A glutamate sits directly beside a leucine on one helix of phosphohistidine phosphatase from Actinomycetes, placing a charge at the edge of a nonpolar surface. This mostly helical site is the target of a nanobody.

Target sequence: MAIAQHRLVIVRHAKSAWPEGVPDLRRPLGERGLRDAPAIGRWLRERIGQVDMVLCSPALRTRQTWELAAAELDDPPAPRFDDRVYAAGAGELLGVIRELPEDTGTAVVVGHNPALQDFVELLTGKALEMKTSAIAVVAWPRGWVDAAARVAVLEEHATPRG

Starting nanobody: DVQLVESGGGLVQAGGSLRLSCAASGFTFSLYSMYWGRQAPGKGREWVSGILPVGNKTAYASSVKGRFTISRDNAKNTLYLQMNNLKPEDTALYYCARSELLTFRVLDSEYDHWGQGTQVTVSS

Backbone model:
């Protein structure tokens, strides 16, 4: 059996709202995002199955996206919040991914554009539009410590809608 | 800013019914989870019911399930609690609350706003 050991599932949060006077970090999902986030979870259940770890931006919109998606999964892990997923660019996300425990088979990252879109391009060499609720599944044959530019294979891309 | 104002409380005989309302303002009501809680004399706060912003999803404390119904009218920015077959042990200050979380039940620290409450007194 070939060791397909490391799969990263990159998720852009669902559609957020623009309420007056709310700091960016506290922006909630809008009505569209509330419908779409469960669809992300159903897609993950059907196409990915087991999720070993979740890295999530601390922004409310990313947290709410994962809360609703996770409700569709059988036994999701609790998310780990990492400020770098909120603020970092693609190069910094590479460093974050290199820190993942090597026994992690499938990790989910829930974050924001433009960083996630740029990160998919960094890893795979493919420019890919990451709309809200978009998912990109990337894999590489080496450990997380070896994550690098242009070494990953884009296995799947979807934008589930509810 | 965020305001939650409860109404509809009062004195009622056991077996009776009341409908509580919570008027919400200062935020986009339809996007938040809303809750009813209560505090009986000399006791801590108790979660009664929650309603999520997504669909008709609701949950209830076991002590009120089958007797109480939470609902919301997003067009009127109003949360409701229909209370039927009231018992003396339902006597409490009832308050509505909001949370940014999308779960049916949250810890007291996870509510970000409360109303002042409306008194419900059930006589035997």
């Amino acid at each position: 059996m070939a060791i397909a050991q490391h799969r990263l599932v990159i998720v852009r949060h669902a559609k957020s709202a623009w309420p007056e006077g709310v700091p960016d970090l506290r922006r909630p999902l809008g009505e569209r995002g509330l419908r779409d986030a469960p669809a992300i979870g159903r897609w993950l259940r059907e196409r990915i199955g087991q999720v070993d770890m979740v890295l999530c931006s601390p922004a409310l919109r990313t947290r709410q996206t994962w809360e609703l998606a996770a409700a569709e999964l059988d036994d999701p892990p609790a998310p780990r919040f990492d400020d770098r997923v909120y603020a970092a660019g693609a190069g910094e996300l590479l460093g974050v991914i290199r820190e993942l425990p090597e026994d992690t088979g499938t990790a989910v990252v829930v974050g924001h554009n433009p960083a996630l879109q740029d990160f998919v391009e960094l890893l795979t060499g493919k420019a890919l539009e990451m709309k809200t609720s978009a998912i990109a599944v990337v894999a590489w044959p080496r450990g997380w410590v070896d994550a690098a530019a242009r070494v990953a294979v884009l296995e799947e891309h979807a934008t589930p809608r509810g | 800013d965020v305001q939650l104002v409860e109404s509809g409380g009062g004195l009622v005989q056991a077996g009776g019914s009341l409908r509580l309302s919570c008027a919400a303002s200062g935020f986009t009501f339809s996007l938040y989870s809303m809750y009813w809680g209560r505090q009986a004399p000399g006791k801590g706060r108790e979660w009664v019911s929650g309603i999520l912003p997504v669909g008709n999803k609701t949950a209830y404390a076991s002590s009120v399930k089958g007797r109480f119904t939470i609902s919301r009218d997003n067009a009127k920015n109003t949360l409701y609690l229909q209370m039927n077959n009231l018992k003396p042990e339902d006597t409490a200050l009832y308050y509505c609350a909001r949370s940014e979380l999308l779960t049916f039940r949250v810890l007291d620290s996870e509510y970000d706003h409360w109303g002042q409450g409306t008194q419900v007194t059930v006589s035997s």

All structures here are computed, and each outcome reflects a predicted assessment of the interface, not a measured affinity. Numbering is sequential along each chain rather than by an antibody scheme, and every substitution is in the binder.

The first variant is V54M+L101Y. In CDR2, Val54 rests on target Leu34 and Leu68; in CDR3, Leu101 grazes target Arg63 and Glu67. The pair scores above the start and becomes the baseline. Met54 meets target Leu34 and Arg35, while Tyr101 lies against Arg63 and hydrogen-bonds to it. Either longer side chain could supply the gain.

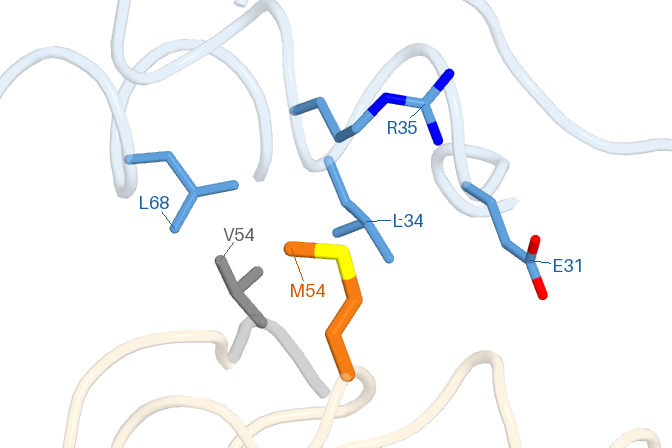
V54M near target Leu34, Arg35 and Leu68, with the old side chain gray, the new one orange and target residues blue. Each close-up shows one of several predicted models, with close polar atoms joined by dashes; some don't hold up in repeat predictions, and the text doesn't count them.

M54V+G55R+T103S changes Met54, on target Leu34 and Arg35; Gly55, which has no lasting partner; and CDR3 Thr103, against target Glu67. It scores below the baseline. Val54 returns to Leu34 and Leu68, Arg55 stays free, and Ser103 hydrogen-bonds to Glu67. These contacts single out no cause.

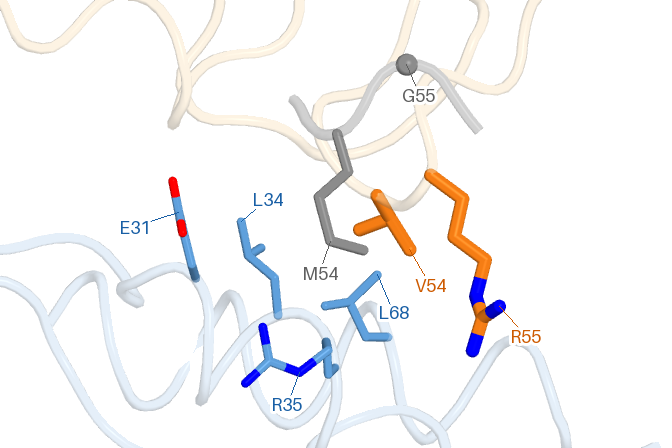
M54V+G55R with target Leu34, Arg35 and Leu68.

G55R+L102F alters the free Gly55 and CDR3 Leu102, which nestles among target Leu34, Gln64 and Leu68 and bonds through its backbone to Glu67. This is a far poorer predicted binder, with no reliable placement. The larger ring may fit badly in this background.

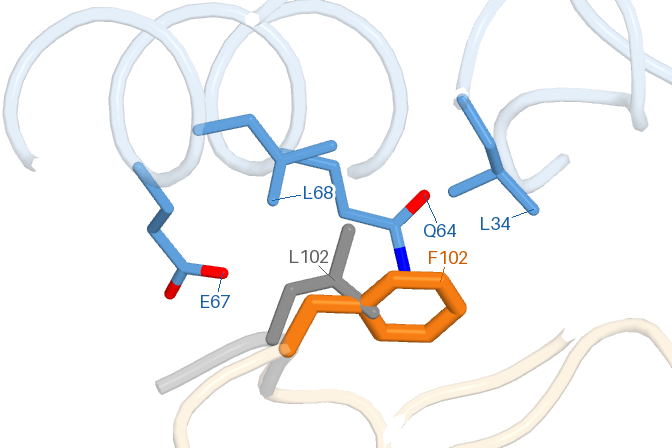
L102F among target Leu34, Gln64, Glu67 and Leu68.

Y101N+T103R replaces the tyrosine bonded to target Arg63 and the threonine touching target Glu67. The variant scores below the baseline. Asn101 now touches Glu67, and salt bridges join Arg103 to Glu67 and binder Lys57 to target Glu72. Exposed ion pairs compete with water, which may limit their value.

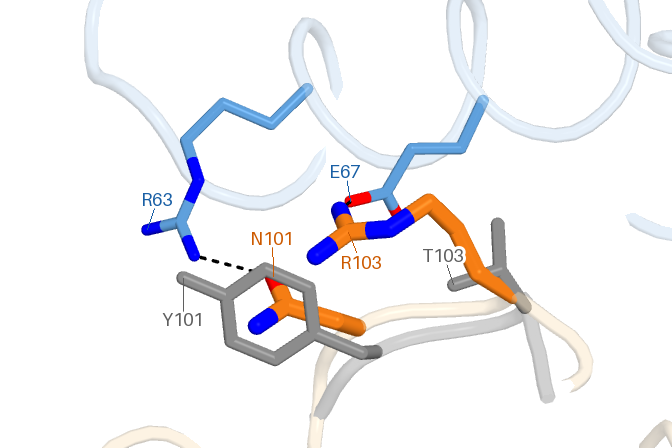
Y101N+T103R beside target Arg63 and Glu67.

G55R+Y101H again changes the unengaged glycine and the tyrosine on target Arg63. It is a better predicted binder, and both substitutions are kept. Arg55 finds no steady partner, while His101 leans on target Glu67 and hydrogen-bonds to it. Imidazole suits a carboxylate, though its effect is not isolated here.

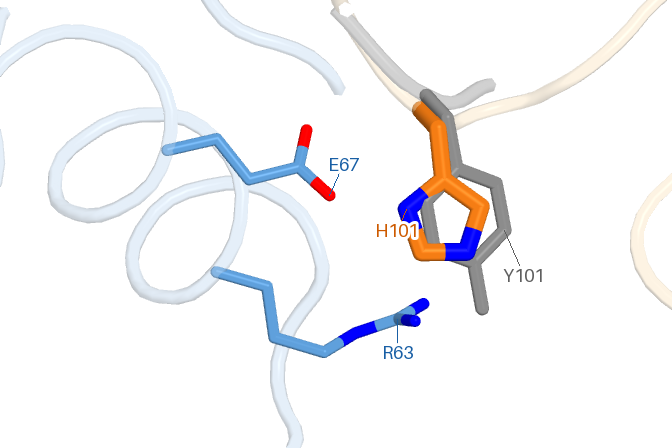
Y101H beside target Arg63 and Glu67.

In E100Y+L102E, the outgoing CDR3 Glu100 pairs with target Arg26 and Arg63, touches Leu60 and bonds through its backbone to Gln64; Leu102 covers target Leu34, Gln64 and Leu68. The variant scores far below the baseline and cannot be placed with confidence. A carboxylate between two leucines is a plausible liability, although the tyrosine may contribute.

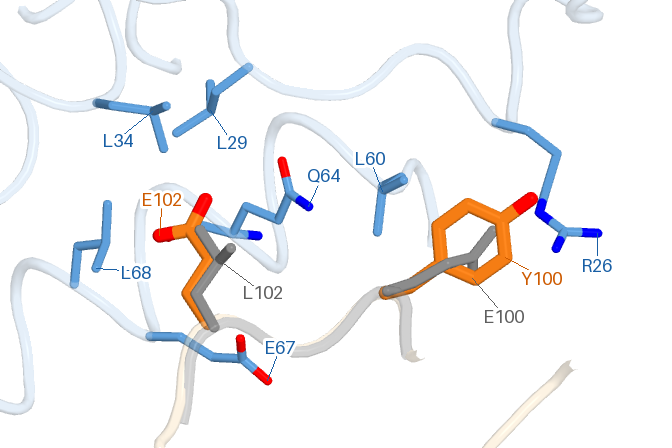
E100Y+L102E with target Arg26, Leu34, Leu60, Gln64 and Leu68.

L31V+D112Y changes CDR1 Leu31, on target Gly30, and CDR3 Asp112, which has no stable contact in this model. Predicted binding is far poorer. Val31 touches target Gly30, Glu31 and Leu34, and target Glu67 exchanges binder His101 for Thr103. The contacts do not explain so large a drop.

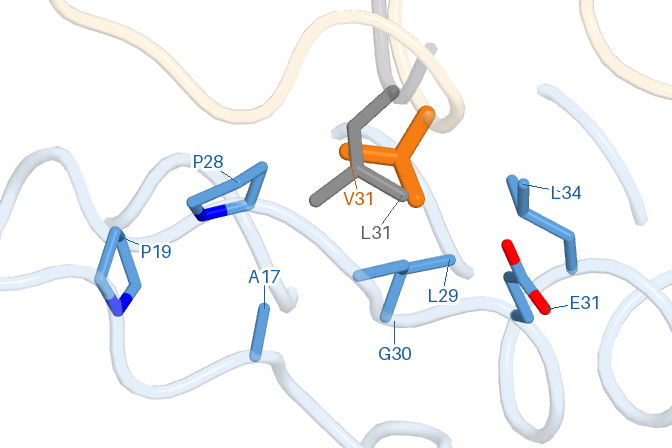
L31V near target Gly30, Glu31 and Leu34.

T103S alone removes a methyl group from Thr103, which lacks a steady partner in this baseline. It scores below the baseline. Ser103 gains a hydrogen bond to target Glu67, but binder His101 no longer rests against that residue. Threonine's branch may help shape the loop.

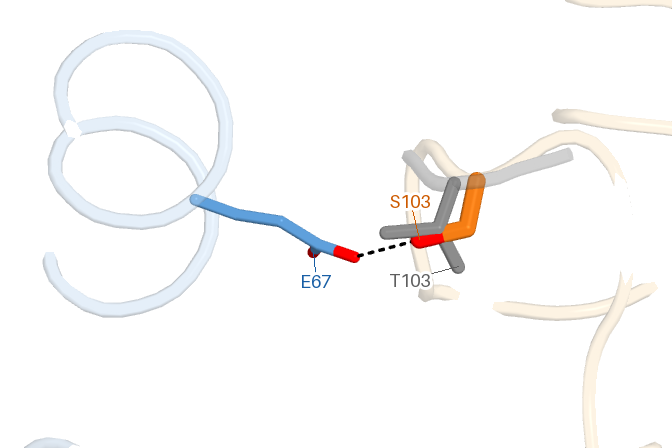
T103S beside target Glu67.

P53L+H101N+L102N replaces CDR2 Pro53, on target Leu34; His101, on target Glu67; and Leu102, among target Leu34, Gln64 and Leu68. The result is a far poorer predicted binder whose position is uncertain. Lost nonpolar contact at 102 could be responsible, as could either other change.

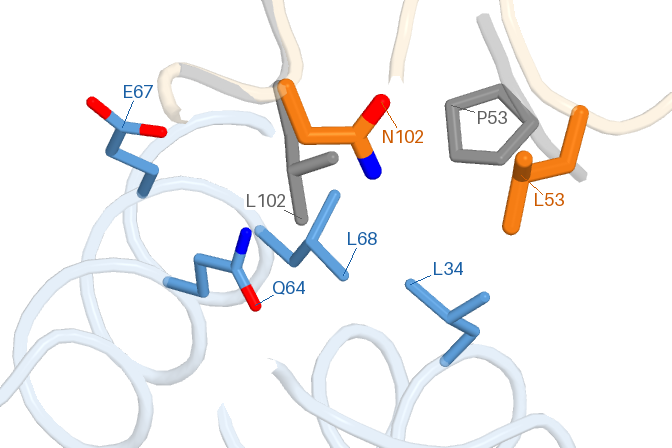
P53L+L102N with target Leu34, Gln64, Glu67 and Leu68.

E100L puts a nonpolar side chain where glutamate bridges target Arg26 and Arg63 and touches Leu60. It scores above the baseline and replaces it. Leu100 keeps the Leu60 contact and the backbone bond to target Gln64, while target Glu67 gains hydrogen bonds from binder Thr103 and a salt bridge from binder Arg105. Nonpolar contact and these neighboring adjustments apparently outweigh the lost ion pairs.

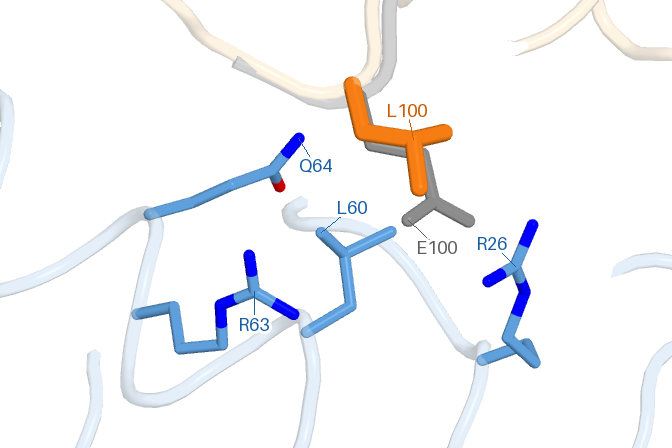
E100L among target Arg26, Leu60, Arg63 and Gln64.

H101L exchanges the histidine that touches and hydrogen-bonds to target Glu67. This variant scores far below the baseline, and no dependable arrangement emerges. Leucine cannot make that side-chain bond, which may matter with these particular neighbors.

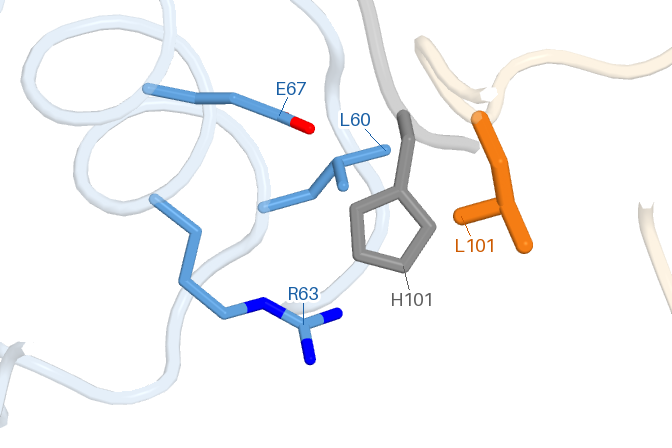
H101L near target Leu60, Arg63 and Glu67.

H101N+L102I+D112A changes the same histidine, the leucine among target Leu34, Gln64 and Leu68, and Asp112, now paired with target Arg26. It is a far poorer predicted binder. The nanobody sits differently: Asn101 only brushes Glu67, Ile102 retains just its backbone bond, and Ala112 is unengaged. Any of these losses could contribute.

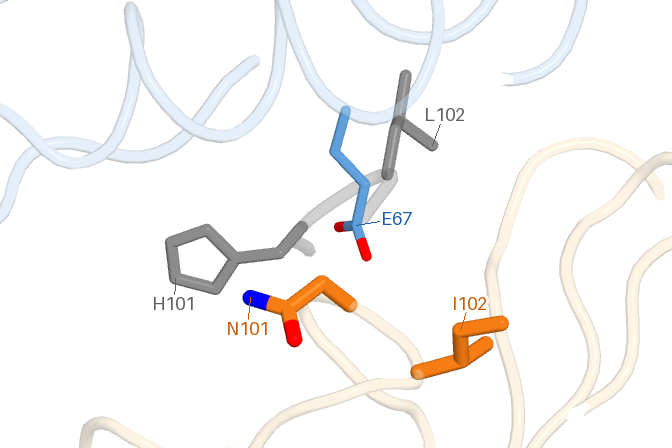
H101N+L102I beside target Glu67.

M54V+H101L+L102F replaces Met54, now on target Leu68; His101, on target Glu67; and Leu102, on target Leu34, Gln64 and Leu68. The combination scores above the baseline and is carried forward. The binder shifts, bringing Val54 onto target Pro38, Ala71 and Glu72, and Leu101 onto target Arg63. Phe102 keeps leucine's contacts and also presses on Glu67, while binder Leu31 and Tyr32 gather on Leu34. Each substitution has appeared in a poorer variant, so their value probably depends on one another and on the background.

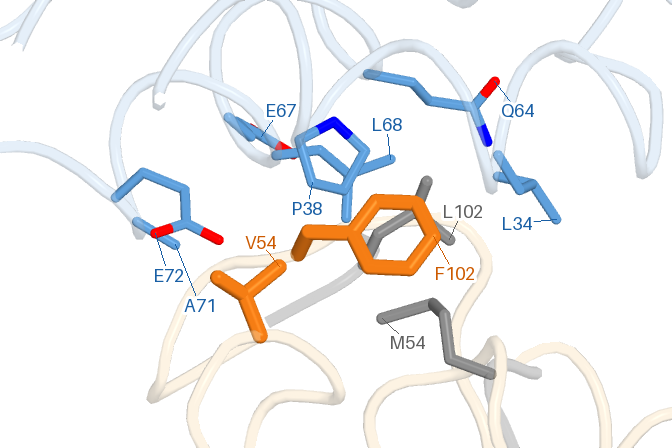
M54V+L102F with target Leu34, Pro38, Gln64, Glu67, Leu68, Ala71 and Glu72.

R55P+T103S changes Thr103, against target Glu67, and Arg55, which now lies along target Glu72 and bonds to its backbone despite the nearby positive charge of target Arg45. The variant scores far below the baseline, without a trustworthy placement. Proline cannot donate that bond, and serine has already scored lower on its own.

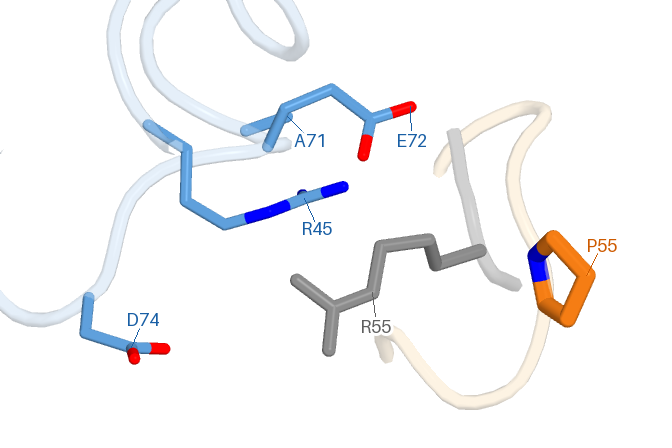
R55P near target Arg45, Ala71, Glu72 and Asp74.

L31F+R55Q alters Leu31, now against target Glu31, Leu34 and Arg35, and the arginine on target Glu72. Predicted binding is far poorer, and the geometry is unresolved. Crowding by the ring or glutamine's shorter reach could be the cause.

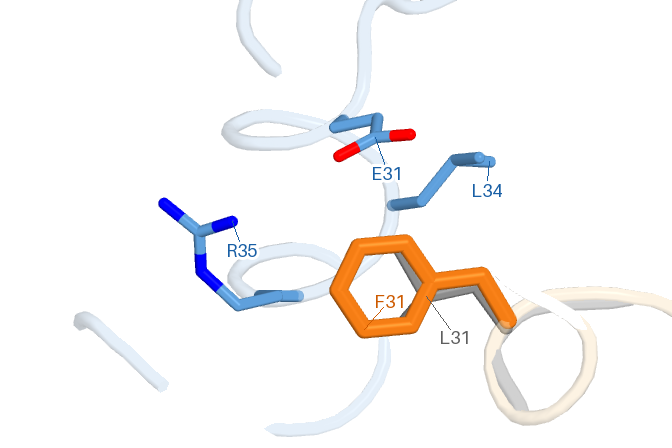
L31F beside target Glu31, Leu34 and Arg35.

R55G+L100D replaces the arginine on target Glu72 and the leucine on target Leu60. It scores far below the baseline and yields no credible complex. Both changes remove contacting surface, a likelier explanation than negative charge alone, since earlier baselines accommodate Glu100.

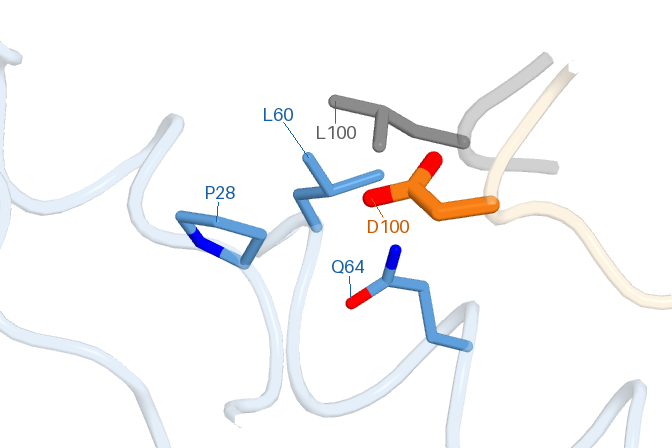
L100D near target Pro28, Leu60 and Gln64.

Y32F+R55H+L100V changes one residue in each CDR, touching target Leu34, Glu72 and Leu60 respectively. This too is a far poorer predicted binder with no settled position. All four variants that remove Arg55 from this baseline fare badly, suggesting that it matters, but none changes it alone.

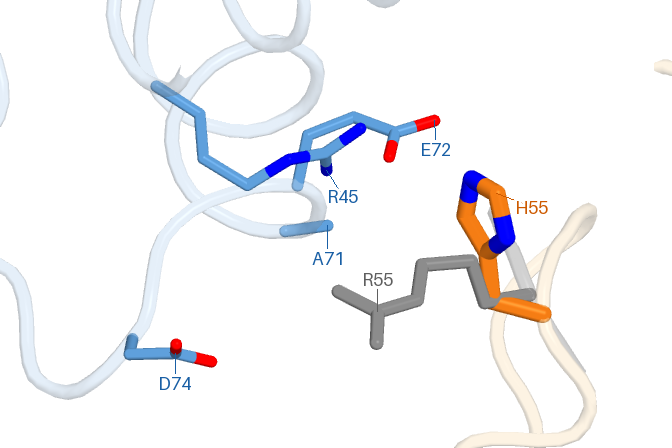
R55H near target Arg45, Ala71, Glu72 and Asp74.

The best design is the baseline established by M54V+H101L+L102F. With positions 54 and 101 restored, it differs from the start by G55R+E100L+L102F, scores far above it and has a confidently predicted interface.

Final sequence: DVQLVESGGGLVQAGGSLRLSCAASGFTFSLYSMYWGRQAPGKGREWVSGILPVRNKTAYASSVKGRFTISRDNAKNTLYLQMNNLKPEDTALYYCARSLLFTFRVLDSEYDHWGQGTQVTVSS

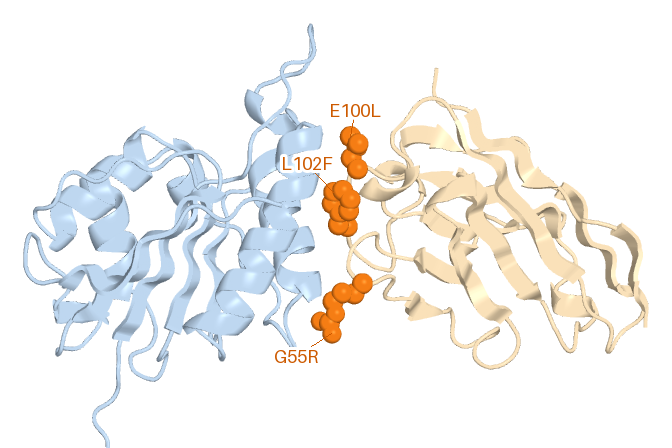
The final complex, with the target pale blue, the binder pale orange and the G55R+E100L+L102F side chains as orange spheres.

The predictions favor a nonpolar CDR3 stretch: Leu100 on target Leu60, Leu101 on target Arg63, and Phe102 across target Leu34, Gln64, Glu67 and Leu68, with binder backbone bonds to Gln64 and Glu67. In CDR1, Leu31 and Tyr32 cover target Leu34, and Thr28 bonds to target Glu31. In CDR2, compact Val54 meets target Pro38, while the long Arg55 and Lys57 reach the target backbone at Glu72 and Ala71.

They disfavor serine at binder position 103 and, on evidence from combined substitutions only, polar residues or isoleucine at 102, shorter side chains at 100, and replacement of Leu31 or Arg55. Extra hydrogen bonds or salt bridges do not reliably improve predicted binding, and Leu101 and Phe102 are favored in the company of Val54, Arg55 and Leu100 rather than as independent improvements.